# Side chains at the interface between a minibinder and a DUF86 protein

The target is a DUF86 domain-containing protein.

Target sequence: MSEITDRDYLDHIREAVRRTVSYTEQMTYEEFLEDIKTQDAVVRNIEIIGEAIKNLSEELRNRYSEIQWKSMAGMRDKLIHHYFGVNFSIVWKVAKEELPEIIKLIEKIAEIEKKTG

Starting minibinder: MSEERIQRLVDDFADFLREFGVSPPSREIRTSIIRETAREADEFIEAGEVTEEEAARDKERMLHRAAQLLVRYERAQ

In silico complex, binder last:
């Protein structure tokens, strides 16, 4: 029934962010707009991050209630265009600006939970 | 789309590009790209896929699309 723990989901988030940073690290915005493969990979990792955050237990989210969990889980929804496709300028901002801040929070939580578990 | 809105978008496009670390091209090139973006938006409106109000309010989507067109234009040069 419950085969994936909060620690597993935190690990999924950490790995997805690591991949996204690696994919975009040596890339300019203009290069990103031309690179469909990297675009698809980054969007997929943002989906993984959002899904993993949604699956974190209510208990863990209550323990860290100062964190804006709904906002973080909803990152993907900001990217969706019903009529014009994905807004890759927003994808770029998420990858370069938001994910680095999110990972700092996730790393701190993961370390605390490891020590108390 | 009104000419006044187009010229505001042309200025906003330069600021948008700078935000993403791109040196803006000339006003002439930016105007050409914004007019093409506006034509695309009008086509979506005419097809019933976007309302005029939605298109008018979503500057961020217009500027993103303009950036995509700029990259394509620069590659063709």
């Amino acid at each position: 029934m419950s085969e994936i723990t909060d620690r597993d989901y935190l690990d999924h988030i950490r790995e997805a962010v690591r991949r996204t940073v690696s994919y975009t690290e040596q890339m300019t915005y203009e290069e990103f707009l031309e690179d469909i493969k990297t675009q698809d990979a980054v969007v997929r990792n943002i989906e993984i991050i959002g899904e993993a955050i949604k699956n974190l237990s209510e208990e863990l989210r209550n323990r860290y209630s100062e964190i804006q969990w709904k906002s973080m889980a909803g990152m993907r929804d900001k990217l969706i265009h019903h009529y014009f496709g994905v807004n890759f300028s927003i994808v770029w901002k998420v990858a370069k600006e938001e994910l680095p801040e999110i990972i700092k929070l996730i790393e701190k939580i993961a370390e605390i939970e490891k020590k108390t578990g | 789309m009104s000419e006044e809105r187009i010229q505001r978008l042309v200025d906003d496009f330069a600021d948008f590009l700078r935000e993403f670390g791109v040196s803006p091209p000339s006003r002439e090139i930016r105007t050409s790209i914004i007019r093409e973006t506006a034509r695309e938006a009008d086509e979506f409106i005419e097809a019933g896929e976007v309302t005029e109000e939605e298109a008018a309010r979503d500057k961020e989507r217009m500027l993103h699309r303009a950036a995509q067109l700029l990259v394509r234009y620069e590659r063709a040069q």

Every structure and every effect on binding described here is a computational prediction, and none has been measured.

## Helix 4 and the target segment from Tyr83 to Ser89

Q: Round 1 makes the substitution His64Ser in helix 4 of the starting binder. What does the smaller side chain do to predicted binding?

A: Predicted binding is stronger. His64 lies against target Asn87, Phe88 and Ser89, with hydrogen bonds to the Ser89 side chain and the backbone of Phe88 and Ser89. Serine gives up the packing and the bond to Phe88, keeps the bonds to Ser89 and adds one to Asn87. Elsewhere, binder Phe16 now meets target Ser89, binder Glu60 bonds to target Asn87, and binder Met62 reaches target Phe84. A small polar residue probably lets the surfaces settle closer. This variant becomes the parent sequence, on which the next substitutions are made.

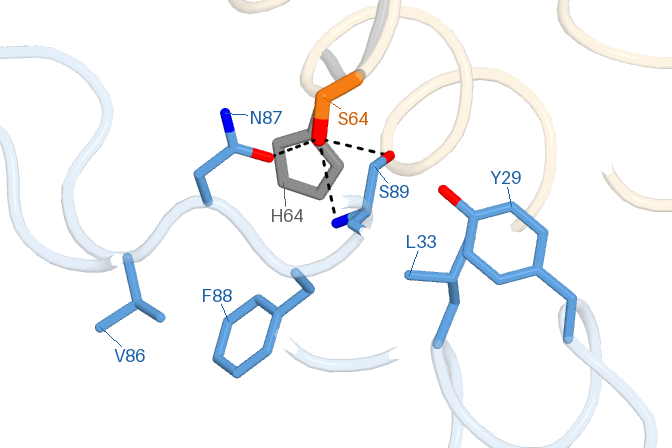
His64Ser beside target Asn87, Phe88 and Ser89, with the old side chain in gray, the new one in orange and target residues in blue. Here and below, any dashes link polar atoms that lie close in one sampled model; a bond that most other predictions lack is treated as absent in the text.

Q: Round 2 combines Phe44Leu in helix 2, Val50Ile in a loop and Arg61Gln in helix 4. How does it compare with the parent sequence?

A: Predicted affinity is lower, and the parent sequence stays. Leu44 still touches target Tyr83 and Phe84, and Ile50 still touches Tyr83. Gln61, however, loses the arginine's packing against target Phe84 and its hydrogen bonds to the target backbone from Tyr83 to Val86. Binder Ala67 also leaves target Tyr29. With three substitutions made together, the cost cannot be assigned to any one.

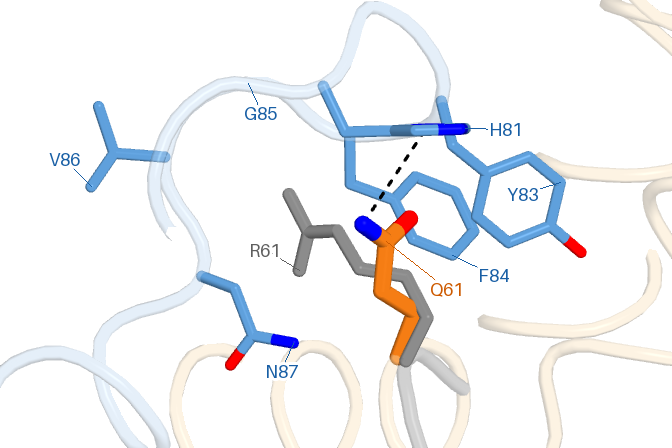
Arg61Gln with target His81 and the stretch from Tyr83 to Asn87.

Q: What follows from Gln68Phe, in helix 4, in round 3?

A: The variant is predicted to bind far worse and is dropped. Gln68 only grazes target Leu33, Val86 and Phe88, hydrophobic neighbours that might seem to suit phenylalanine. Yet the variant has no reliably modelled binding position, which suggests that there is too little room for a rigid ring.

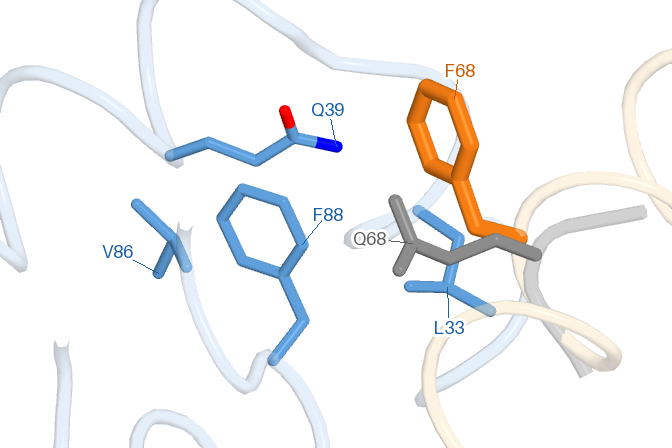
Gln68Phe among target Leu33, Gln39, Val86 and Phe88.

## The binder's loop residues and helix 4

Q: Round 4 makes two loop substitutions, Glu49Arg and Asp58Pro, along with Glu74Phe in helix 4. How does the interface respond?

A: The modelled interface deteriorates sharply, so none is kept. In the parent sequence, Glu49 skims target His82, Asp58 forms a hydrogen bond with target Tyr83, and Glu74 sits near the like charge of target Glu30. The variant cannot be placed with confidence, leaving no new contacts to compare. Proline cannot make the aspartate's side-chain bond and also restricts the backbone, so it is a plausible cause, though it is not tested alone.

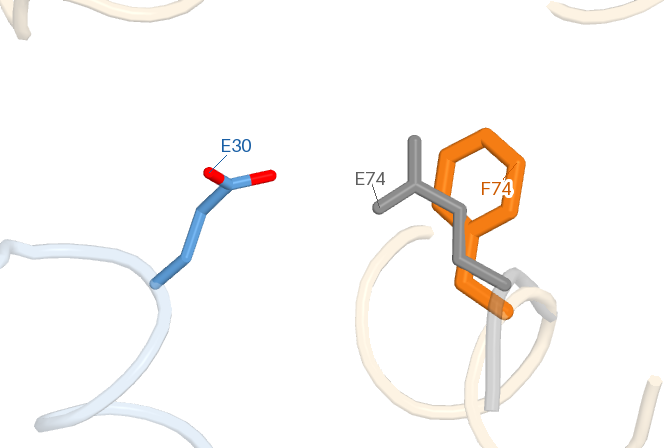
Glu74Phe near target Glu30, with the variant laid onto the parent's pose.

Q: Round 5 returns to helix 4 with Gln68Ala. Does trimming this side chain matter?

A: It does: predicted binding is weaker, and Gln68 stays. Alanine keeps a faint contact with target Leu33 but no longer reaches Val86 or Phe88. Read alongside the phenylalanine result, this suggests that the slender, flexible glutamine fills a space that a methyl group leaves empty and a ring overcrowds.

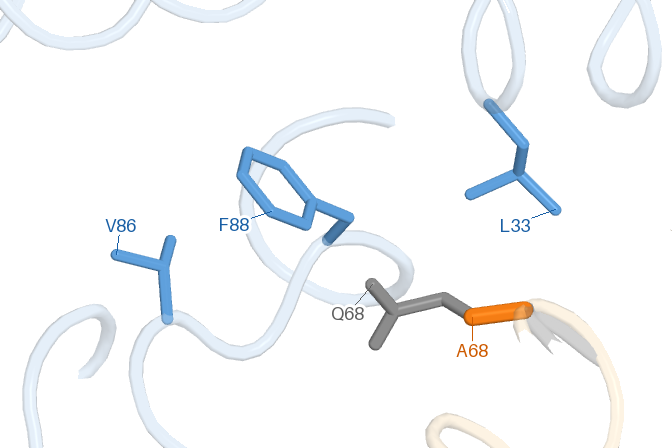
Gln68Ala facing target Leu33, Val86 and Phe88.

## Around target His81, Tyr83 and Glu30

Q: In round 6, Ala41Leu lengthens a side chain on helix 2. Which way does predicted affinity move?

A: Predicted affinity is higher, and Leu41 joins the parent sequence. Ala41 scarcely reaches target Phe84, whereas leucine rests against target Tyr83. The longer aliphatic chain probably helps bury this aromatic patch, which binder Phe44 and Val50 also cover.

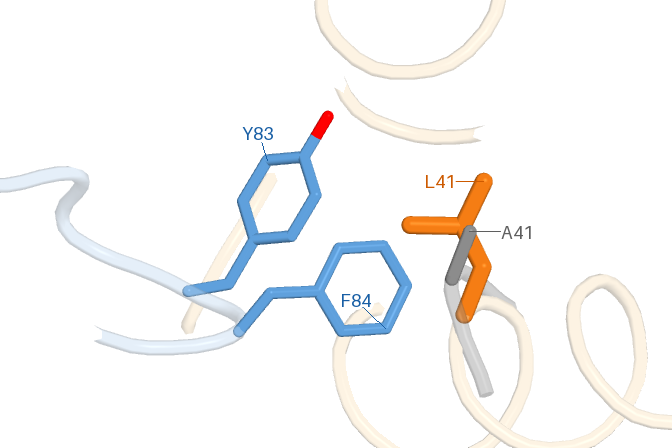
Ala41Leu next to target Tyr83 and Phe84.

Q: Round 7 joins Phe20Met in helix 1 with Arg61Leu and Val71Lys in helix 4. What is the net effect?

A: Predicted binding is much weaker, and the set is discarded. Met20 keeps the phenylalanine's contacts with target Tyr29, Trp92 and Lys93 but loses Ser89. Leu61 still lies along the target loop, adding Tyr83 but giving up the hydrogen bonds to the backbone of Phe84, Gly85 and Val86. Lys71 retains the valine's packing against target Glu30, Leu33 and Glu34 and adds a salt bridge to Glu30.

Meanwhile, target Lys93 switches its salt bridge from binder Glu19 to binder Glu60, and binder Ala67 loses target Tyr29. No single cause is isolated, but a new salt bridge evidently does not guarantee a better prediction.

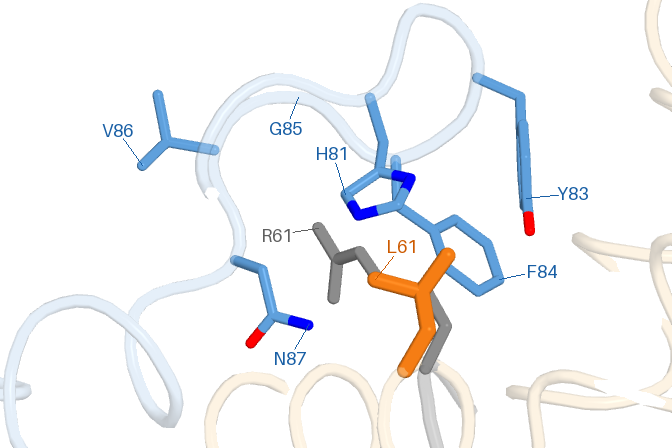
Arg61Leu alongside target His81, Tyr83, Phe84 and Asn87.

Q: How does the binder fare in round 8, with Asp58Trp alone in the loop before helix 4?

A: It is predicted to bind far worse, so Asp58 remains. In the current parent sequence, the aspartate forms hydrogen bonds with target His81 and Tyr83. With tryptophan, no dependable complex emerges. Lost bonds, added bulk or both could be responsible, and a need for a short hydrogen-bond acceptor would also fit the proline variant of round 4.

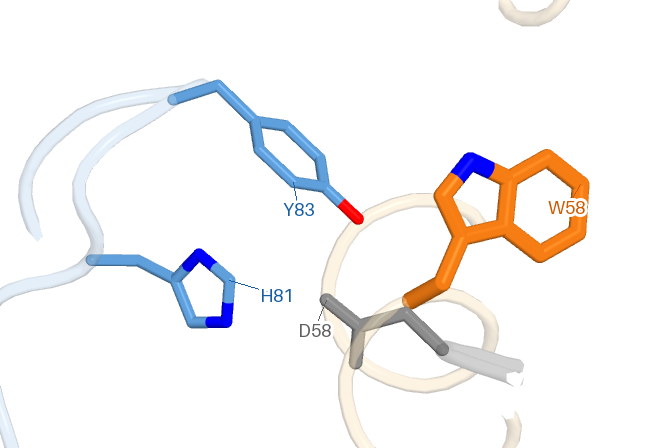
Asp58Trp with target His81 and Tyr83, the variant superimposed on the parent's pose.

Q: Round 9 brings Glu54Leu in helix 3 together with Arg61Gly and Glu74Lys in helix 4. What happens?

A: The modelled interface improves, and all three enter the parent sequence. Leu54 has no steady target contact, where Glu54 brushed target His82. Gly61 gives up the arginine's packing and backbone hydrogen bonds, and only skims target His82, Phe84 and Asn87. Lys74 turns a like-charge encounter with target Glu30 into a salt bridge.

The charge reversal is the most evident chemical gain, although this round does not isolate it. Arg61 is dispensable in this combination, a reason for caution in blaming its replacement for rounds 2 and 7.

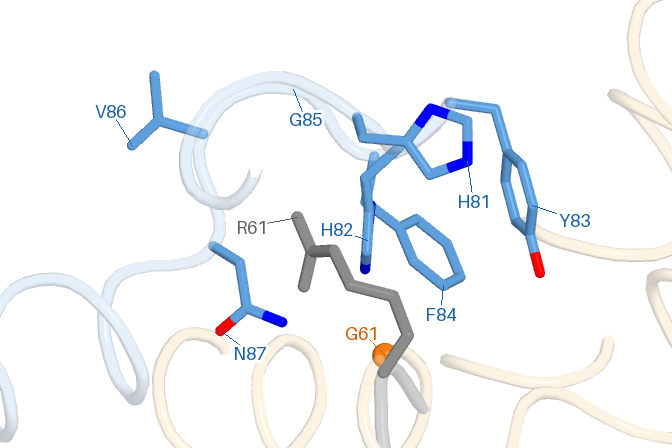
Arg61Gly beside the target loop from His81 to Asn87.

## Helices 1 and 4 near target Tyr29 and Glu30

Q: Round 10 exchanges aromatic residues: Phe16Trp and Phe20Tyr in helix 1, and Phe44Trp in helix 2. How does the variant compare?

A: Its predicted affinity is far lower, and the phenylalanines stay. Binder Phe16 touches target Ser89, binder Phe20 nestles among target Tyr29, Ser89, Trp92 and Lys93, and binder Phe44 covers target Tyr83 and Phe84. The variant finds no convincing placement. Each replacement is larger and adds a polar group, which closely fitted sites may not accept, but their separate effects are unknown.

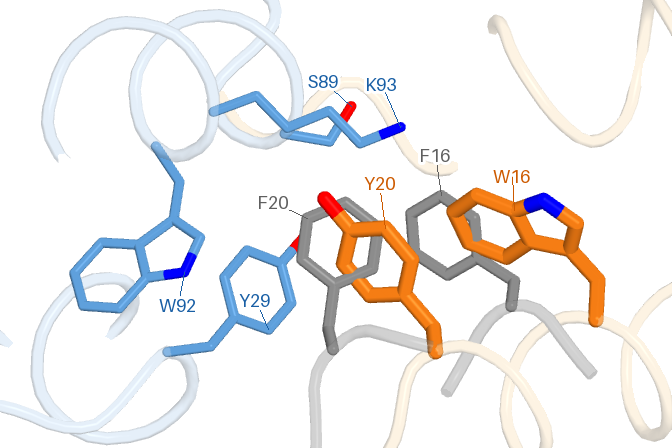
Phe20Tyr and Phe16Trp near target Tyr29, Ser89, Trp92 and Lys93, with the variant laid onto the parent's pose.

Q: What does Lys74His, in helix 4, do in round 11?

A: It makes predicted binding weaker, and Lys74 is retained. The salt bridge with target Glu30 dwindles to a marginal contact, and binder Ala67 parts from target Tyr29. Histidine is shorter than lysine and mostly uncharged at neutral pH, so this single substitution supports the idea that a long, positive side chain helps here.

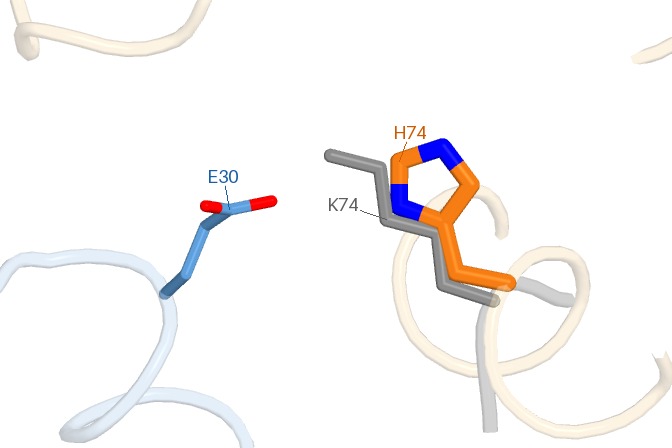
Lys74His opposite target Glu30.

Q: Round 12 makes Phe20Leu in helix 1. What comes of exchanging one hydrophobic residue for another?

A: The modelled interface deteriorates severely, and the substitution is rejected. Phe20 spans target Tyr29, Ser89, Trp92 and Lys93, while the leucine variant has no trustworthy docked arrangement. Hydrophobicity alone seems insufficient; the size and flat face of the ring probably matter against the target's aromatic residues.

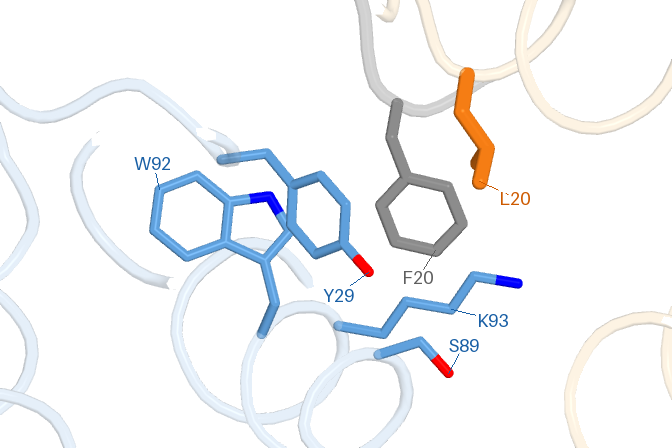
Phe20Leu by target Tyr29, Ser89, Trp92 and Lys93, the variant overlaid on the parent's pose.

Q: And what of Phe20Lys, at the same position, in round 13?

A: Predicted affinity is again far lower, so Phe20 stays. The model cannot settle on a complex. Lysine removes the ring and would bring a positive charge into a largely hydrophobic site beside target Lys93. Every variant that replaces Phe20, alone or in combination, fares far worse, which points to a close fit for phenylalanine.

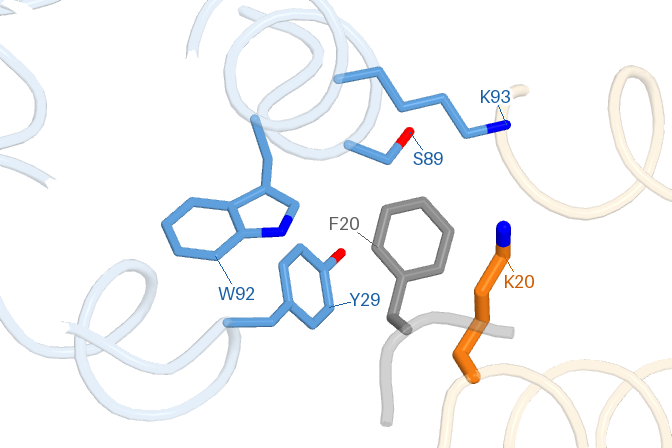
Phe20Lys with target Tyr29, Ser89, Trp92 and Lys93, the variant placed in the parent's pose.

## The contact faces of helices 2 and 4

Q: Round 14 combines Thr37Val and Leu41Ala in helix 2 with the loop substitution Val50Ile. What is the result?

A: The variant is predicted to bind much worse and is set aside. In the parent sequence, Thr37 lies against target Phe84, and Leu41 and Val50 lie against target Tyr83. Now the binder shifts: Val37 and Ala41 make no lasting contact, Ile50 ends up by target Tyr29, Ser89 and Trp92, and binder Ala67 loses Tyr29. Undoing the gain of round 6 probably contributes, but the contacts do not show what drives the shift.

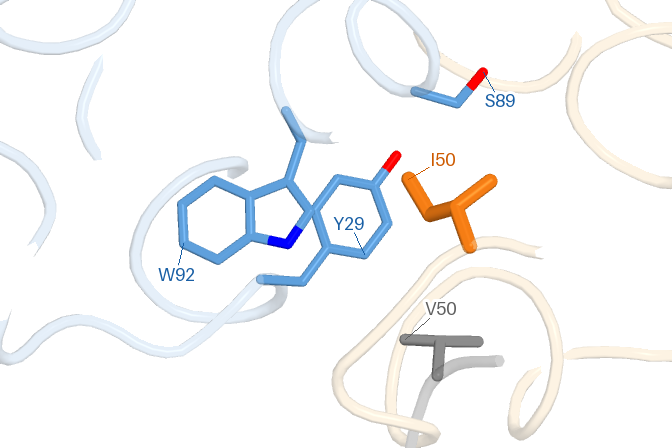
Val50Ile with target Tyr29, Ser89 and Trp92, the parent binder laid onto the new pose.

Q: In round 15, Leu41Ala and Phe44Leu in helix 2 accompany Ser64Asp in helix 4. Where does this leave predicted binding?

A: Predicted binding is weaker, and the parent sequence stands. Ala41 still touches target Tyr83, while Leu44 keeps only target Phe84. Asp64 presses against target Asn87 and Ser89 and bonds to the backbone of Phe88 and Ser89, but lacks the serine's bonds to the Asn87 and Ser89 side chains. Binder Glu40 gains contact with target Phe84, and binder Ala55 and Met62 with target Tyr83, while binder Asp58 loses its hydrogen bond to that tyrosine. Smaller hydrophobic residues and altered hydrogen bonding may both contribute.

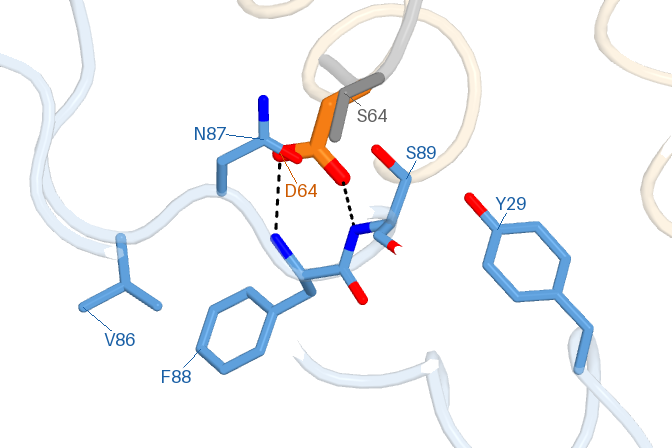
Ser64Asp near target Asn87, Phe88 and Ser89.

Q: Round 16 introduces Ala67Arg in helix 4. How does a long, charged residue do here?

A: Predicted affinity is far lower, and Ala67 is kept. The alanine's methyl group sits directly against target Tyr29, whereas the arginine variant yields no credible bound structure. The likely reason is that the helix passes too close to the target to accommodate so large a side chain.

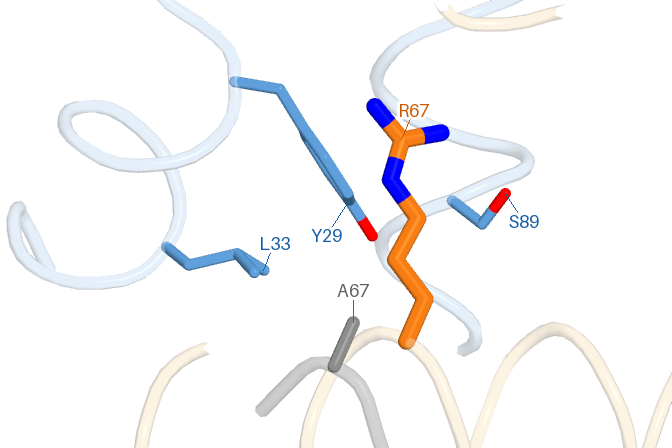
Ala67Arg among target Tyr29, Leu33 and Ser89.

## The interface as a whole

The best design is the variant from round 9, which carries Ala41Leu, Glu54Leu, Arg61Gly, His64Ser and Glu74Lys. It is predicted to bind far better than the starting binder, and its interface is modelled with confidence.

Its sequence: MSEERIQRLVDDFADFLREFGVSPPSREIRTSIIRETARELDEFIEAGEVTEELAARDKEGMLSRAAQLLVRYKRAQ

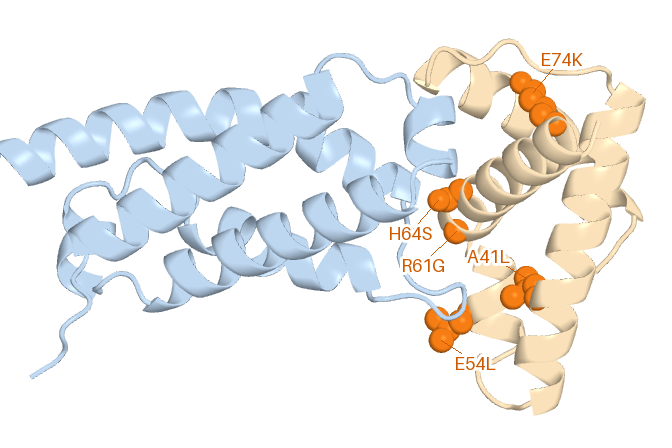
The whole final complex, with the target in pale blue, the binder in pale orange and the side chains that differ from the start as orange spheres.

The predictions favor a binder that covers two aromatic patches on this target. At target Tyr29 and Trp92, they favor phenylalanine at binder position 20, with a small Ala67 also against Tyr29. At target Tyr83 and Phe84, they favor leucine over alanine at binder position 41, in a surface shared with binder Thr37, Phe44, Val50, Met62 and Arg65, while binder Asp58 supplies a hydrogen bond to Tyr83.

Along helix 4, the predictions favor a small hydroxyl side chain at position 64 for target Asn87 and Ser89, glutamine at 68, and lysine at 74 opposite target Glu30. The best design also retains Phe16 against target Ser89, Glu19 paired with target Lys93, and Val71 against target Glu30, Leu33 and Glu34, though none of these is tested alone. Binder position 61 can do without a long side chain, at least alongside Leu54 and Lys74.

The changes to avoid, on these predictions, are replacing binder Phe20, putting bulky residues at 58, 67 or 68, trimming Gln68 to alanine, and giving up the positive charge at 74.